# Side Chains at the Interface Between a Nanobody and the UPF0102 Protein KKC94_04415

The target is the UPF0102 protein KKC94_04415 from a candidate-phylum bacterium.

Target sequence: MEKHEFGLWAEEQACRFLEARGMRVLERRVRFREGEIDVICEGPDGRLLFVEVKGRRSAEFGDVVESLTTQKVRRTRRAIWRWREASGDRRPGRMAFLGLELMPNKHLKFHFHDF

Starting nanobody (VHH), with residues numbered sequentially along the chain: QVQLQESGGGLVQAGGSLRLSCAASGSNYRLLHMDWDRQAPGKQRELVATITNKGRTKYADSVKGRFTISRDNAKNTVYLQMNSLKPEDTAVYYCNAIFKRPDGTYYKYWGQGTQVTVSS

Every structure described here is a model, and whether a change strengthened, weakened or preserved binding was likewise judged by computation, not by experiment.

## CDR3 and CDR1 Facing the Target's Helices and Strand

Round 1 combined p.Thr105Lys + p.Tyr106Pro, both in CDR3. The pair was computed to be strongly unfavorable, so the starting design remained the current lead. There, the binder's Thr105 rested on the target's Lys109. Its Tyr106 lay against target Phe17, Arg21 and Phe110, with a hydrogen bond to Arg21 and a backbone-to-backbone one with Phe110. The variant gave no placement reliable enough to describe new contacts. Proline is much smaller than tyrosine and probably covered less of this surface, but the round cannot separate the two substitutions.

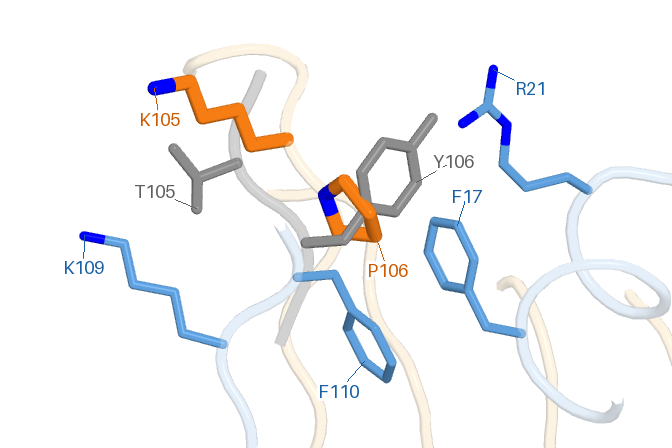
Close-up of p.Thr105Lys and p.Tyr106Pro laid onto the earlier design's pose, with the old side chains gray, the new ones orange and target residues Phe17, Arg21, Lys109 and Phe110 blue. Each close-up shows one of several predicted models, with close polar atoms joined by dashes; the text follows the consensus of the predictions, so the two can differ.

Round 2 paired p.His33Ile in CDR1 with p.Ile98Glu in CDR3. The result was a poorer predicted binder, and the lead did not change. Binder residue 33 touched the target's Ala20 both before and after. Ile98 had sat against target Phe17, whereas Glu98 formed a salt bridge with target Arg21. The binder's Lys108 also lost its packing on target Leu108. Perhaps the new salt bridge did not repay the loss of a greasy contact with Phe17, though the substitutions were not tested apart.

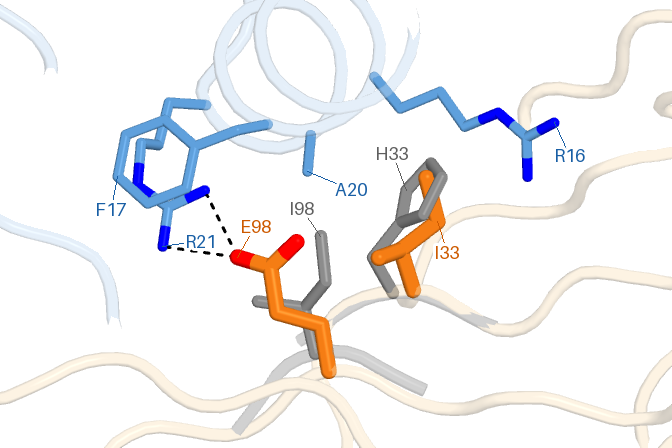
Close-up of p.His33Ile and p.Ile98Glu near target residues Arg16, Phe17, Ala20 and Arg21.

Round 3 joined p.Asp35Gln in CDR1 to p.Tyr109Gln in CDR3. Together they were predicted to destabilize the complex severely, and the lead stayed as it was. In the lead, Asp35 made a salt bridge with the target's Arg16, while Tyr109 packed against target His107. Again the variant could not be placed with confidence. Glutamine carries no charge, so it could not have replaced the salt bridge, which may account for part of the loss.

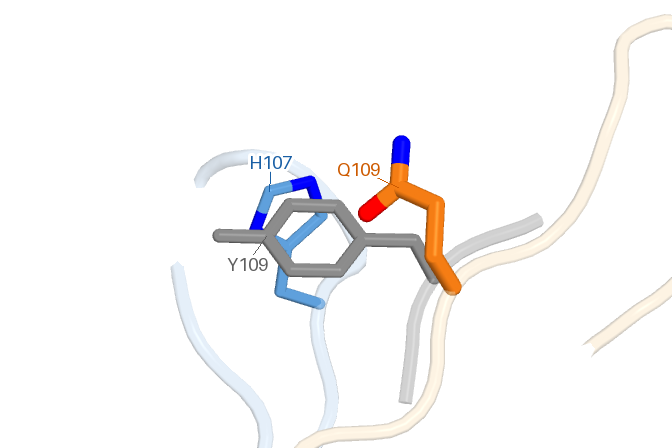
Close-up of p.Tyr109Gln beside target residue His107.

Round 4 tested p.Asp35Thr by itself. The modelled interface deteriorated greatly, and the substitution was not kept. Where Asp35 had paired its negative charge with the positive charge of target Arg16, Thr35 made only slight contact with that arginine. With no other change to share the blame, the likely reason is the lost charge pairing.

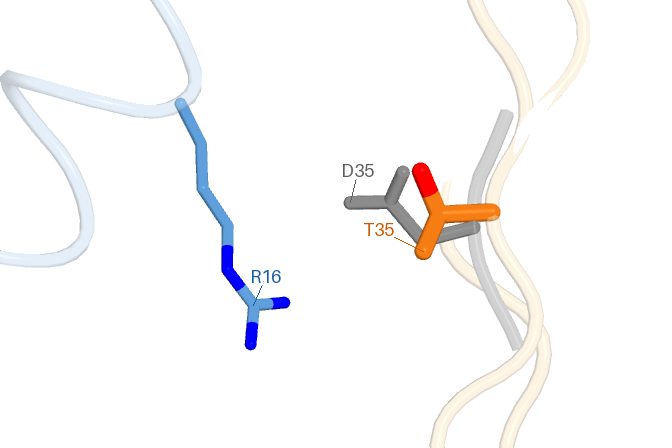
Close-up of p.Asp35Thr facing target residue Arg16.

## The CDR3 Stretch Along the Target's Strand

Round 5 brought together p.Tyr107Asp + p.Tyr109Val. This was a far poorer predicted binder, and the starting design was still the lead. Binder Tyr107 had packed against target His107 and Lys109. Asp107 kept both contacts and added a hydrogen bond to His107. Val109 still met His107, as Tyr109 had, and the binder's Trp110 gained a backbone-to-backbone hydrogen bond with target Lys106. These contacts do not explain the loss. Both new side chains are smaller than tyrosine, which may have mattered.

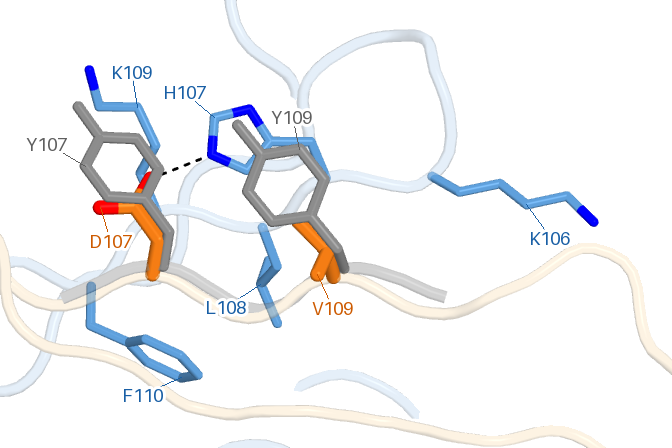
Close-up of p.Tyr107Asp and p.Tyr109Val near target residues Lys106, His107, Leu108, Lys109 and Phe110.

Round 6 made one change, p.Tyr107Pro. It was computed to be highly unfavorable and was set aside. In place of tyrosine's packing on target His107 and Lys109, Pro107 only grazed target Leu108 and Lys109. Elsewhere, the binder's Arg101 came close to the like-charged Lys109, and Tyr106 lost its packing on target Arg21. The simplest inference is that proline was too small to cover the surface that tyrosine had covered.

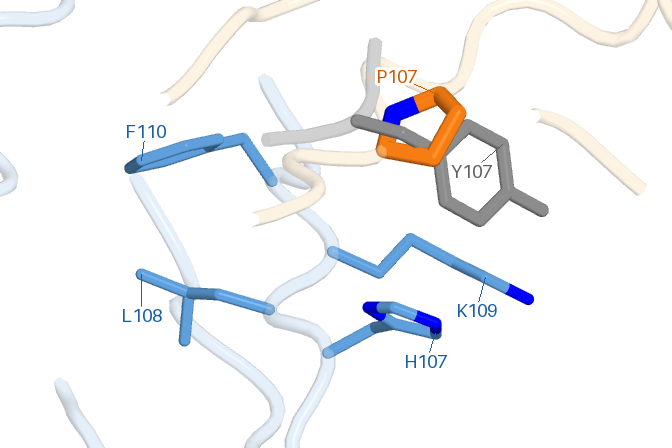
Close-up of p.Tyr107Pro near target residues His107, Leu108, Lys109 and Phe110.

Round 7 returned to p.Thr105Lys, this time alone. Predicted binding was essentially unchanged, so the lead was retained. Lys105 still packed on target Lys109, although binder Tyr107 lost its contact with target His107. A longer side chain may have helped the packing while two neighboring positive charges worked against it. Because this substitution was neutral by itself, the heavy loss in round 1 more probably came from Pro106 or from the combination.

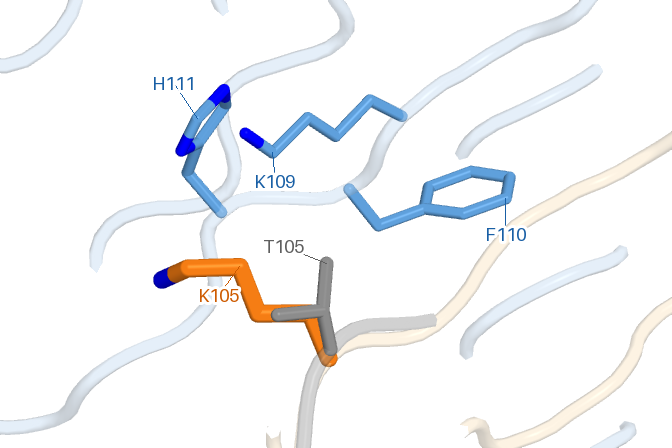
Close-up of p.Thr105Lys near target residues Lys109, Phe110 and His111.

## Positions 28, 106 and 108

Round 8 combined p.Asn28Ile in CDR1 with p.Tyr106Phe in CDR3. The pair was predicted to stabilize the complex and became the current lead. Residue 28 had no steady contact with the target before or after. Phe106 kept the packing on target Phe17, Arg21 and Phe110, along with the backbone bond to Phe110, but gave up the hydrogen bond to Arg21. The binder's Ile98 gained a contact with target Ala20. That hydrogen bond was apparently dispensable, but which substitution brought the gain remained open.

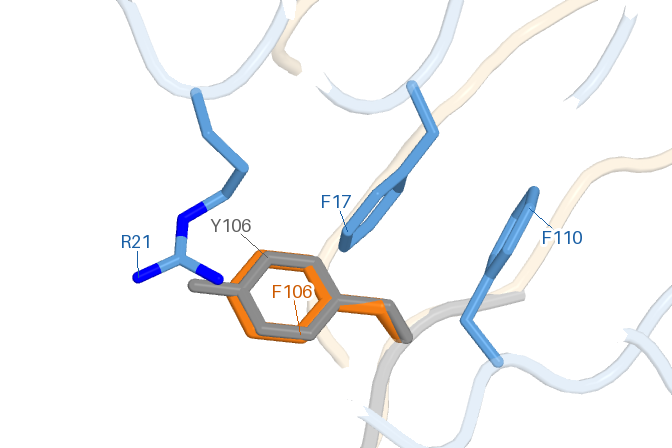
Close-up of p.Tyr106Phe near target residues Phe17, Arg21 and Phe110.

Round 9 tried p.Lys108Met in CDR3. It was computed to be neutral, and the round 8 design stayed in the lead. Lys108 had made a hydrogen bond to target Gln13, sat near the like-charged Arg16, and packed on target Leu108 and Phe110. Met108 kept that packing and the backbone-to-backbone bond with Leu108, and also lay against Arg16. Losing the hydrogen bond may have been balanced by removing a positive charge from beside Arg16.

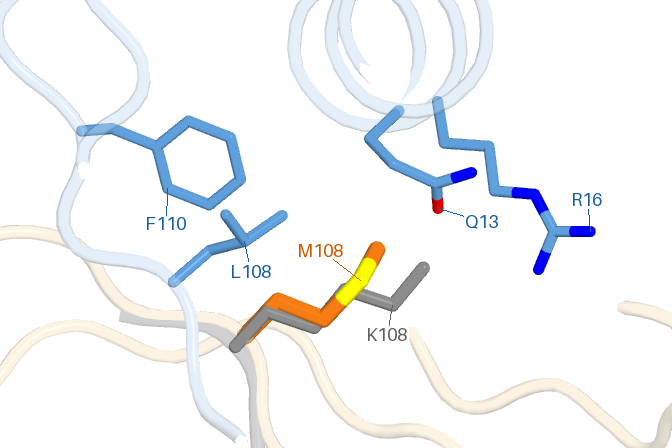
Close-up of p.Lys108Met near target residues Gln13, Arg16, Leu108 and Phe110.

## Position 33 in CDR1

Round 10 introduced p.His33Arg. The modelled interface improved, and this design took over as the current lead. His33 had packed on target Glu19 and Ala20. Arg33 formed a salt bridge with Glu19, used its side chain for a hydrogen bond to the backbone of target Arg16, and packed on Arg16 and Ala20. The binder's Thr105 lost its contact with target Lys109. Attraction to Glu19 is a possible reason for the gain, although the nearby positive charge of Arg16 should oppose it.

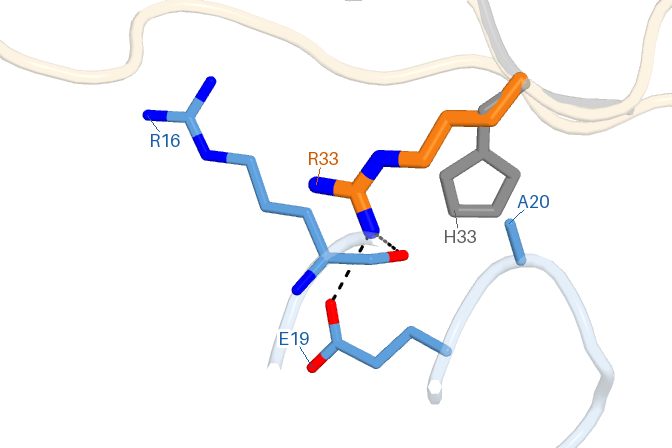
Close-up of p.His33Arg near target residues Arg16, Glu19 and Ala20.

## CDR3 Positions 106 and 108, With CDR1 Nearby

Round 11 combined p.Phe106Ser + p.Lys108Ile. The outcome was a far poorer predicted binder, and the lead held. Ser106 kept contact with target Phe17 and Phe110 and the backbone bond to Phe110, but no longer met Arg21. Ile108 kept its backbone bond and packing but lost the hydrogen bond to target Gln13. Binder Thr105 regained target Lys109, while Ile98 let go of target Ala20. Serine is small and polar, a probable handicap between two phenylalanines, but Ile108 may have contributed too.

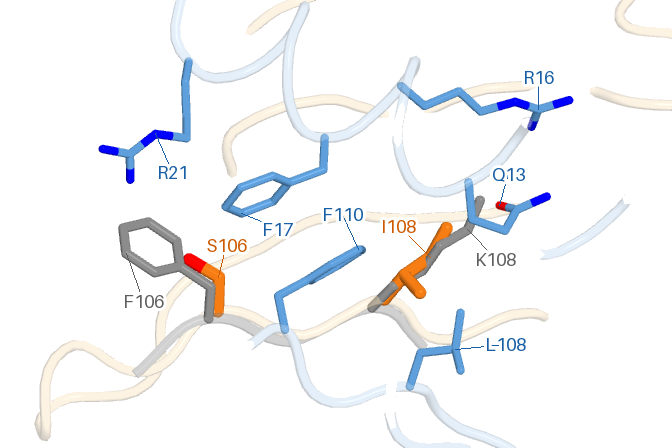
Close-up of p.Phe106Ser and p.Lys108Ile near target residues Gln13, Arg16, Phe17, Arg21, Leu108 and Phe110.

Round 12 replaced the same phenylalanine with methionine, p.Phe106Met. No real change in binding was predicted, and the substitution was not carried forward. Met106 kept every contact listed for Phe106: packing on target Phe17, Arg21 and Phe110, and the backbone bond to Phe110. Methionine is also large and greasy, which probably explains why it could stand in for the aromatic ring.

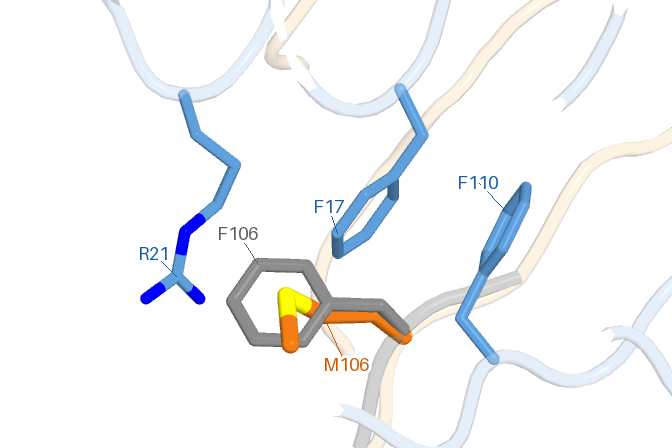
Close-up of p.Phe106Met near target residues Phe17, Arg21 and Phe110.

Round 13 put three substitutions together: p.Arg33Leu + p.Phe106Ile + p.Tyr109Val. They were predicted to destabilize the complex, and the lead was kept. Leu33 packed on target Glu19 and Ala20 but had no salt bridge. Ile106 lost target Arg21, while Val109 still met target His107. Around them, binder Asp37 lost its salt bridge with target Arg16, Ile98 moved from target Phe17 to Phe110, Thr105 regained Lys109, and Thr50 gained a hydrogen bond to Arg16. Fewer paired charges may be part of the reason, but no single substitution can be blamed.

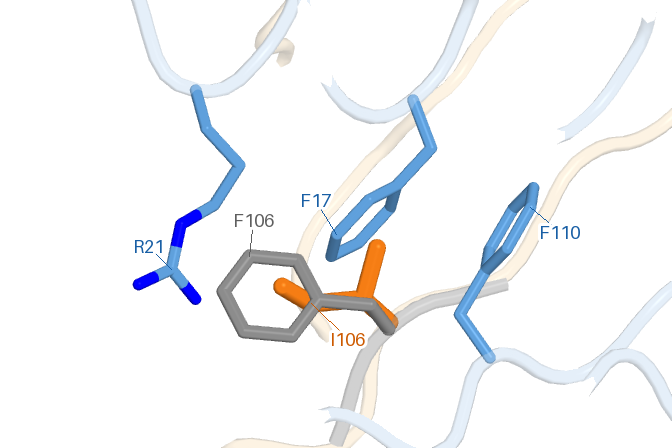
Close-up of p.Phe106Ile near target residues Phe17, Arg21 and Phe110.

Round 14 exchanged one positive side chain for another, p.Lys108Arg. It was computed to be strongly unfavorable and was dropped. Yet Arg108 reproduced the contacts of Lys108: the hydrogen bond to target Gln13, the closeness to Arg16, the packing on Leu108 and Phe110, and the backbone bond. The contacts therefore leave the loss unexplained. Arginine's greater bulk may have fitted less well.

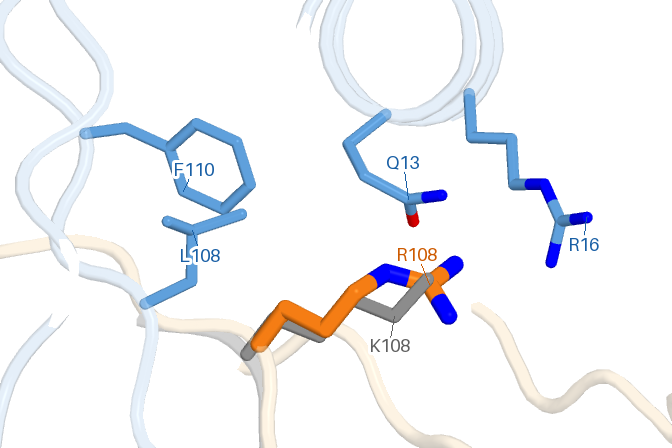
Close-up of p.Lys108Arg near target residues Gln13, Arg16, Leu108 and Phe110.

Round 15 examined p.Lys108Ile without a partner. The modelled interface deteriorated sharply, and the lead stood. Ile108 lost the hydrogen bond to target Gln13 but kept its packing on Leu108 and Phe110 and its backbone bond, while binder Thr105 regained target Lys109. The missing hydrogen bond is not a sufficient explanation, since Met108 had lost it at no predicted cost in round 9. Isoleucine's shorter reach is a more consistent guess. Ile108 could also account for much of the loss in round 11.

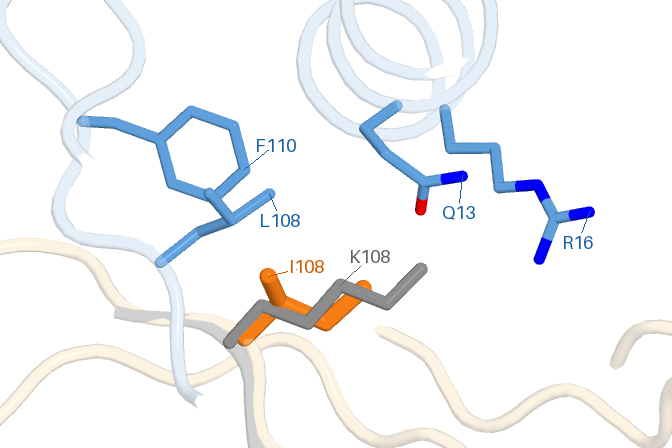
Close-up of p.Lys108Ile near target residues Gln13, Arg16, Leu108 and Phe110.

## From CDR2 to the Edge of CDR3, and Back to Positions 33 and 106

Round 16 combined p.Lys58Tyr in CDR2 with p.Tyr107Asp + p.Tyr109Thr in CDR3. This was a much poorer predicted binder, and nothing was carried forward. Lys58 had made a salt bridge with target Glu19, but Tyr58 found no steady contact. Asp107 and Thr109 touched the target's strand only lightly, Thr109 at His107 alone. A lost charge pair and smaller side chains both fit the result, but their shares cannot be divided.

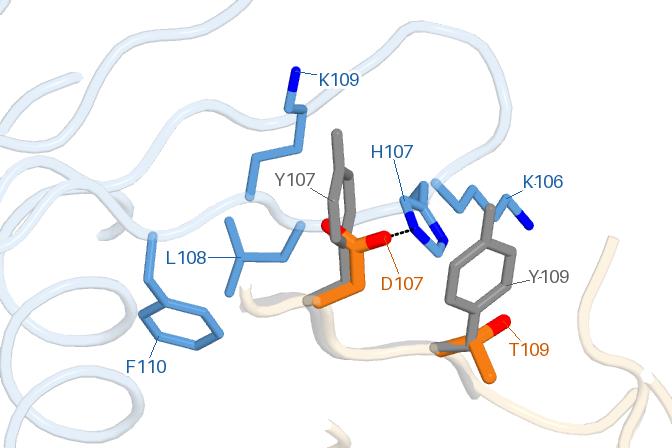
Close-up of p.Tyr107Asp and p.Tyr109Thr near target residues Lys106, His107, Leu108, Lys109 and Phe110.

Round 17 substituted p.Arg33Ser. Predicted binding held level, and Arg33 stayed in the lead. This was surprising on contacts alone: Ser33 merely brushed target Ala20, and the salt bridge with Glu19 and the hydrogen bond to Arg16's backbone were gone. One inference is that arginine's attraction to Glu19 was largely offset by its repulsion from Arg16.

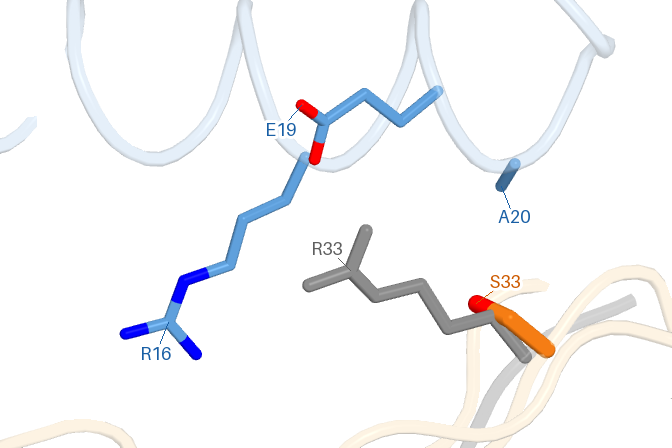
Close-up of p.Arg33Ser near target residues Arg16, Glu19 and Ala20.

Round 18 restored the original residue at position 106, p.Phe106Tyr. The swap was predicted to make no appreciable difference, so Phe106 remained. Tyr106 packed on the same target residues, Phe17, Arg21 and Phe110, and kept the backbone bond to Phe110, but its earlier hydrogen bond to Arg21 did not return. The two aromatic rings are similar in size, which probably explains the tie. The gain in round 8 may therefore have owed more to Ile28 or to the pairing.

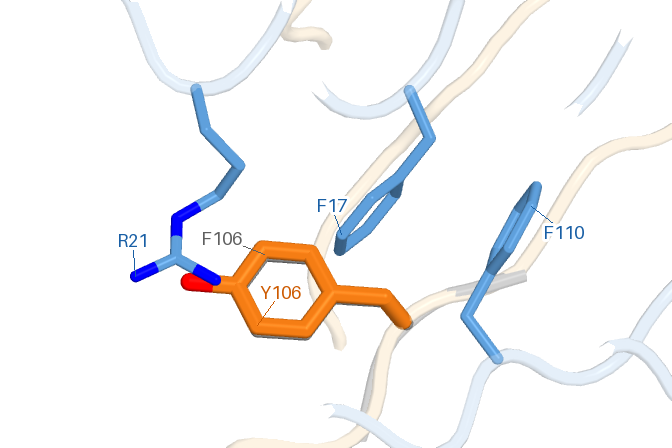
Close-up of p.Phe106Tyr near target residues Phe17, Arg21 and Phe110.

## CDR3 Positions 101, 108 and 109

Round 19 joined p.Arg101Ala + p.Lys108Met + p.Tyr109Thr. The trio was computed to be favorable and became the current lead. Residue 101 had no steady target contact before or after. Met108 packed on target Trp9, Gln13, Leu108 and Phe110 and kept its backbone bond to Leu108. Thr109 still met target His107, and its side chain added a hydrogen bond to the backbone of Lys106. Binder Val2 gained a backbone hydrogen bond to His107, and Thr105 regained Lys109, while Trp110 lost target Leu108. Greasy Met108 probably suited Trp9, Leu108 and Phe110, but the gain belongs to the trio.

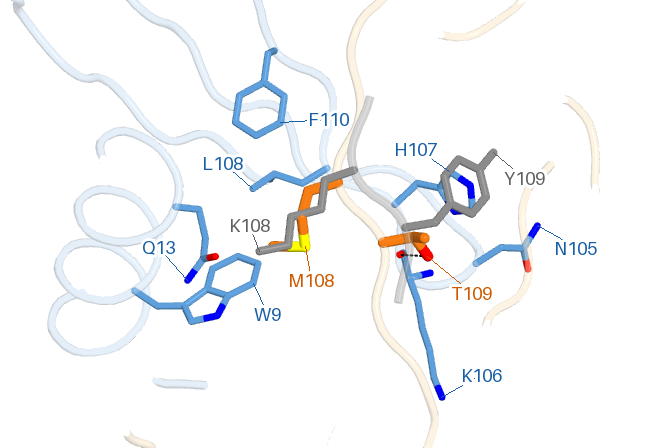
Close-up of p.Lys108Met and p.Tyr109Thr near target residues Trp9, Gln13, Asn105, Lys106, His107, Leu108 and Phe110.

This last lead was the best design overall. It carried p.Asn28Ile + p.His33Arg + p.Arg101Ala + p.Tyr106Phe + p.Lys108Met + p.Tyr109Thr, and was predicted to bind far better than the start.

Best design: QVQLQESGGGLVQAGGSLRLSCAASGSIYRLLRMDWDRQAPGKQRELVATITNKGRTKYADSVKGRFTISRDNAKNTVYLQMNSLKPEDTAVYYCNAIFKAPDGTFYMTWGQGTQVTVSS

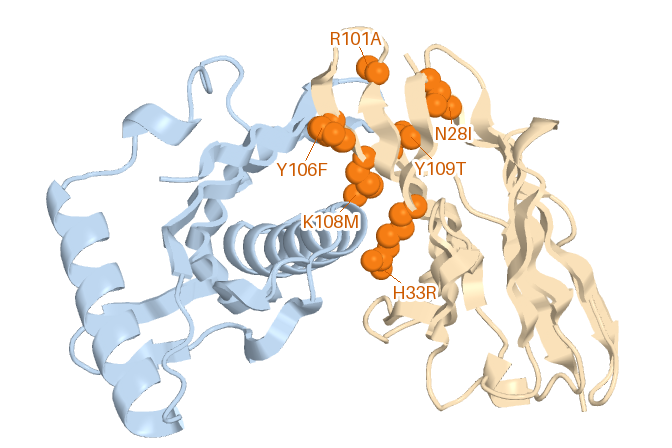
The whole modelled complex, with the target pale blue, the nanobody pale orange and the side chains that differ from the start shown as orange spheres.

## What This Target Wants From a Binder

The predictions favor matching charges on the target's helices. Asp35 facing Arg16 is the clearest case, since threonine alone cost a great deal there. Asp37 also pairs with Arg16, and Lys58 with Glu19, but neither was tested alone. At position 33, arginine improved on histidine, yet serine equalled arginine, so a charge there looks helpful at most, not essential.

In CDR3, position 106 favors a large side chain against Phe17, Arg21 and Phe110. Tyrosine, phenylalanine and methionine were about equal; proline, serine and isoleucine appeared only in losing combinations. Position 107 favors tyrosine over His107 and Lys109: proline alone was costly, and aspartate failed in both of its combinations. Position 108 is selective. Lysine and methionine served, while isoleucine and arginine each lost heavily alone.

Other lessons are less certain. Greasy Ile98 appears to suit Phe17, though glutamate was tried only in a pair. Position 105 tolerated lysine. At position 109, threonine appeared in one losing and one winning combination, so its value seems to depend on its neighbors. Glutamine and valine there appeared only in losing ones.

What the predictions advise against is removing the negative charge opposite Arg16, shrinking the side chains at 106 and 107, and assuming that similar contacts, or similar charge, will mean similar binding.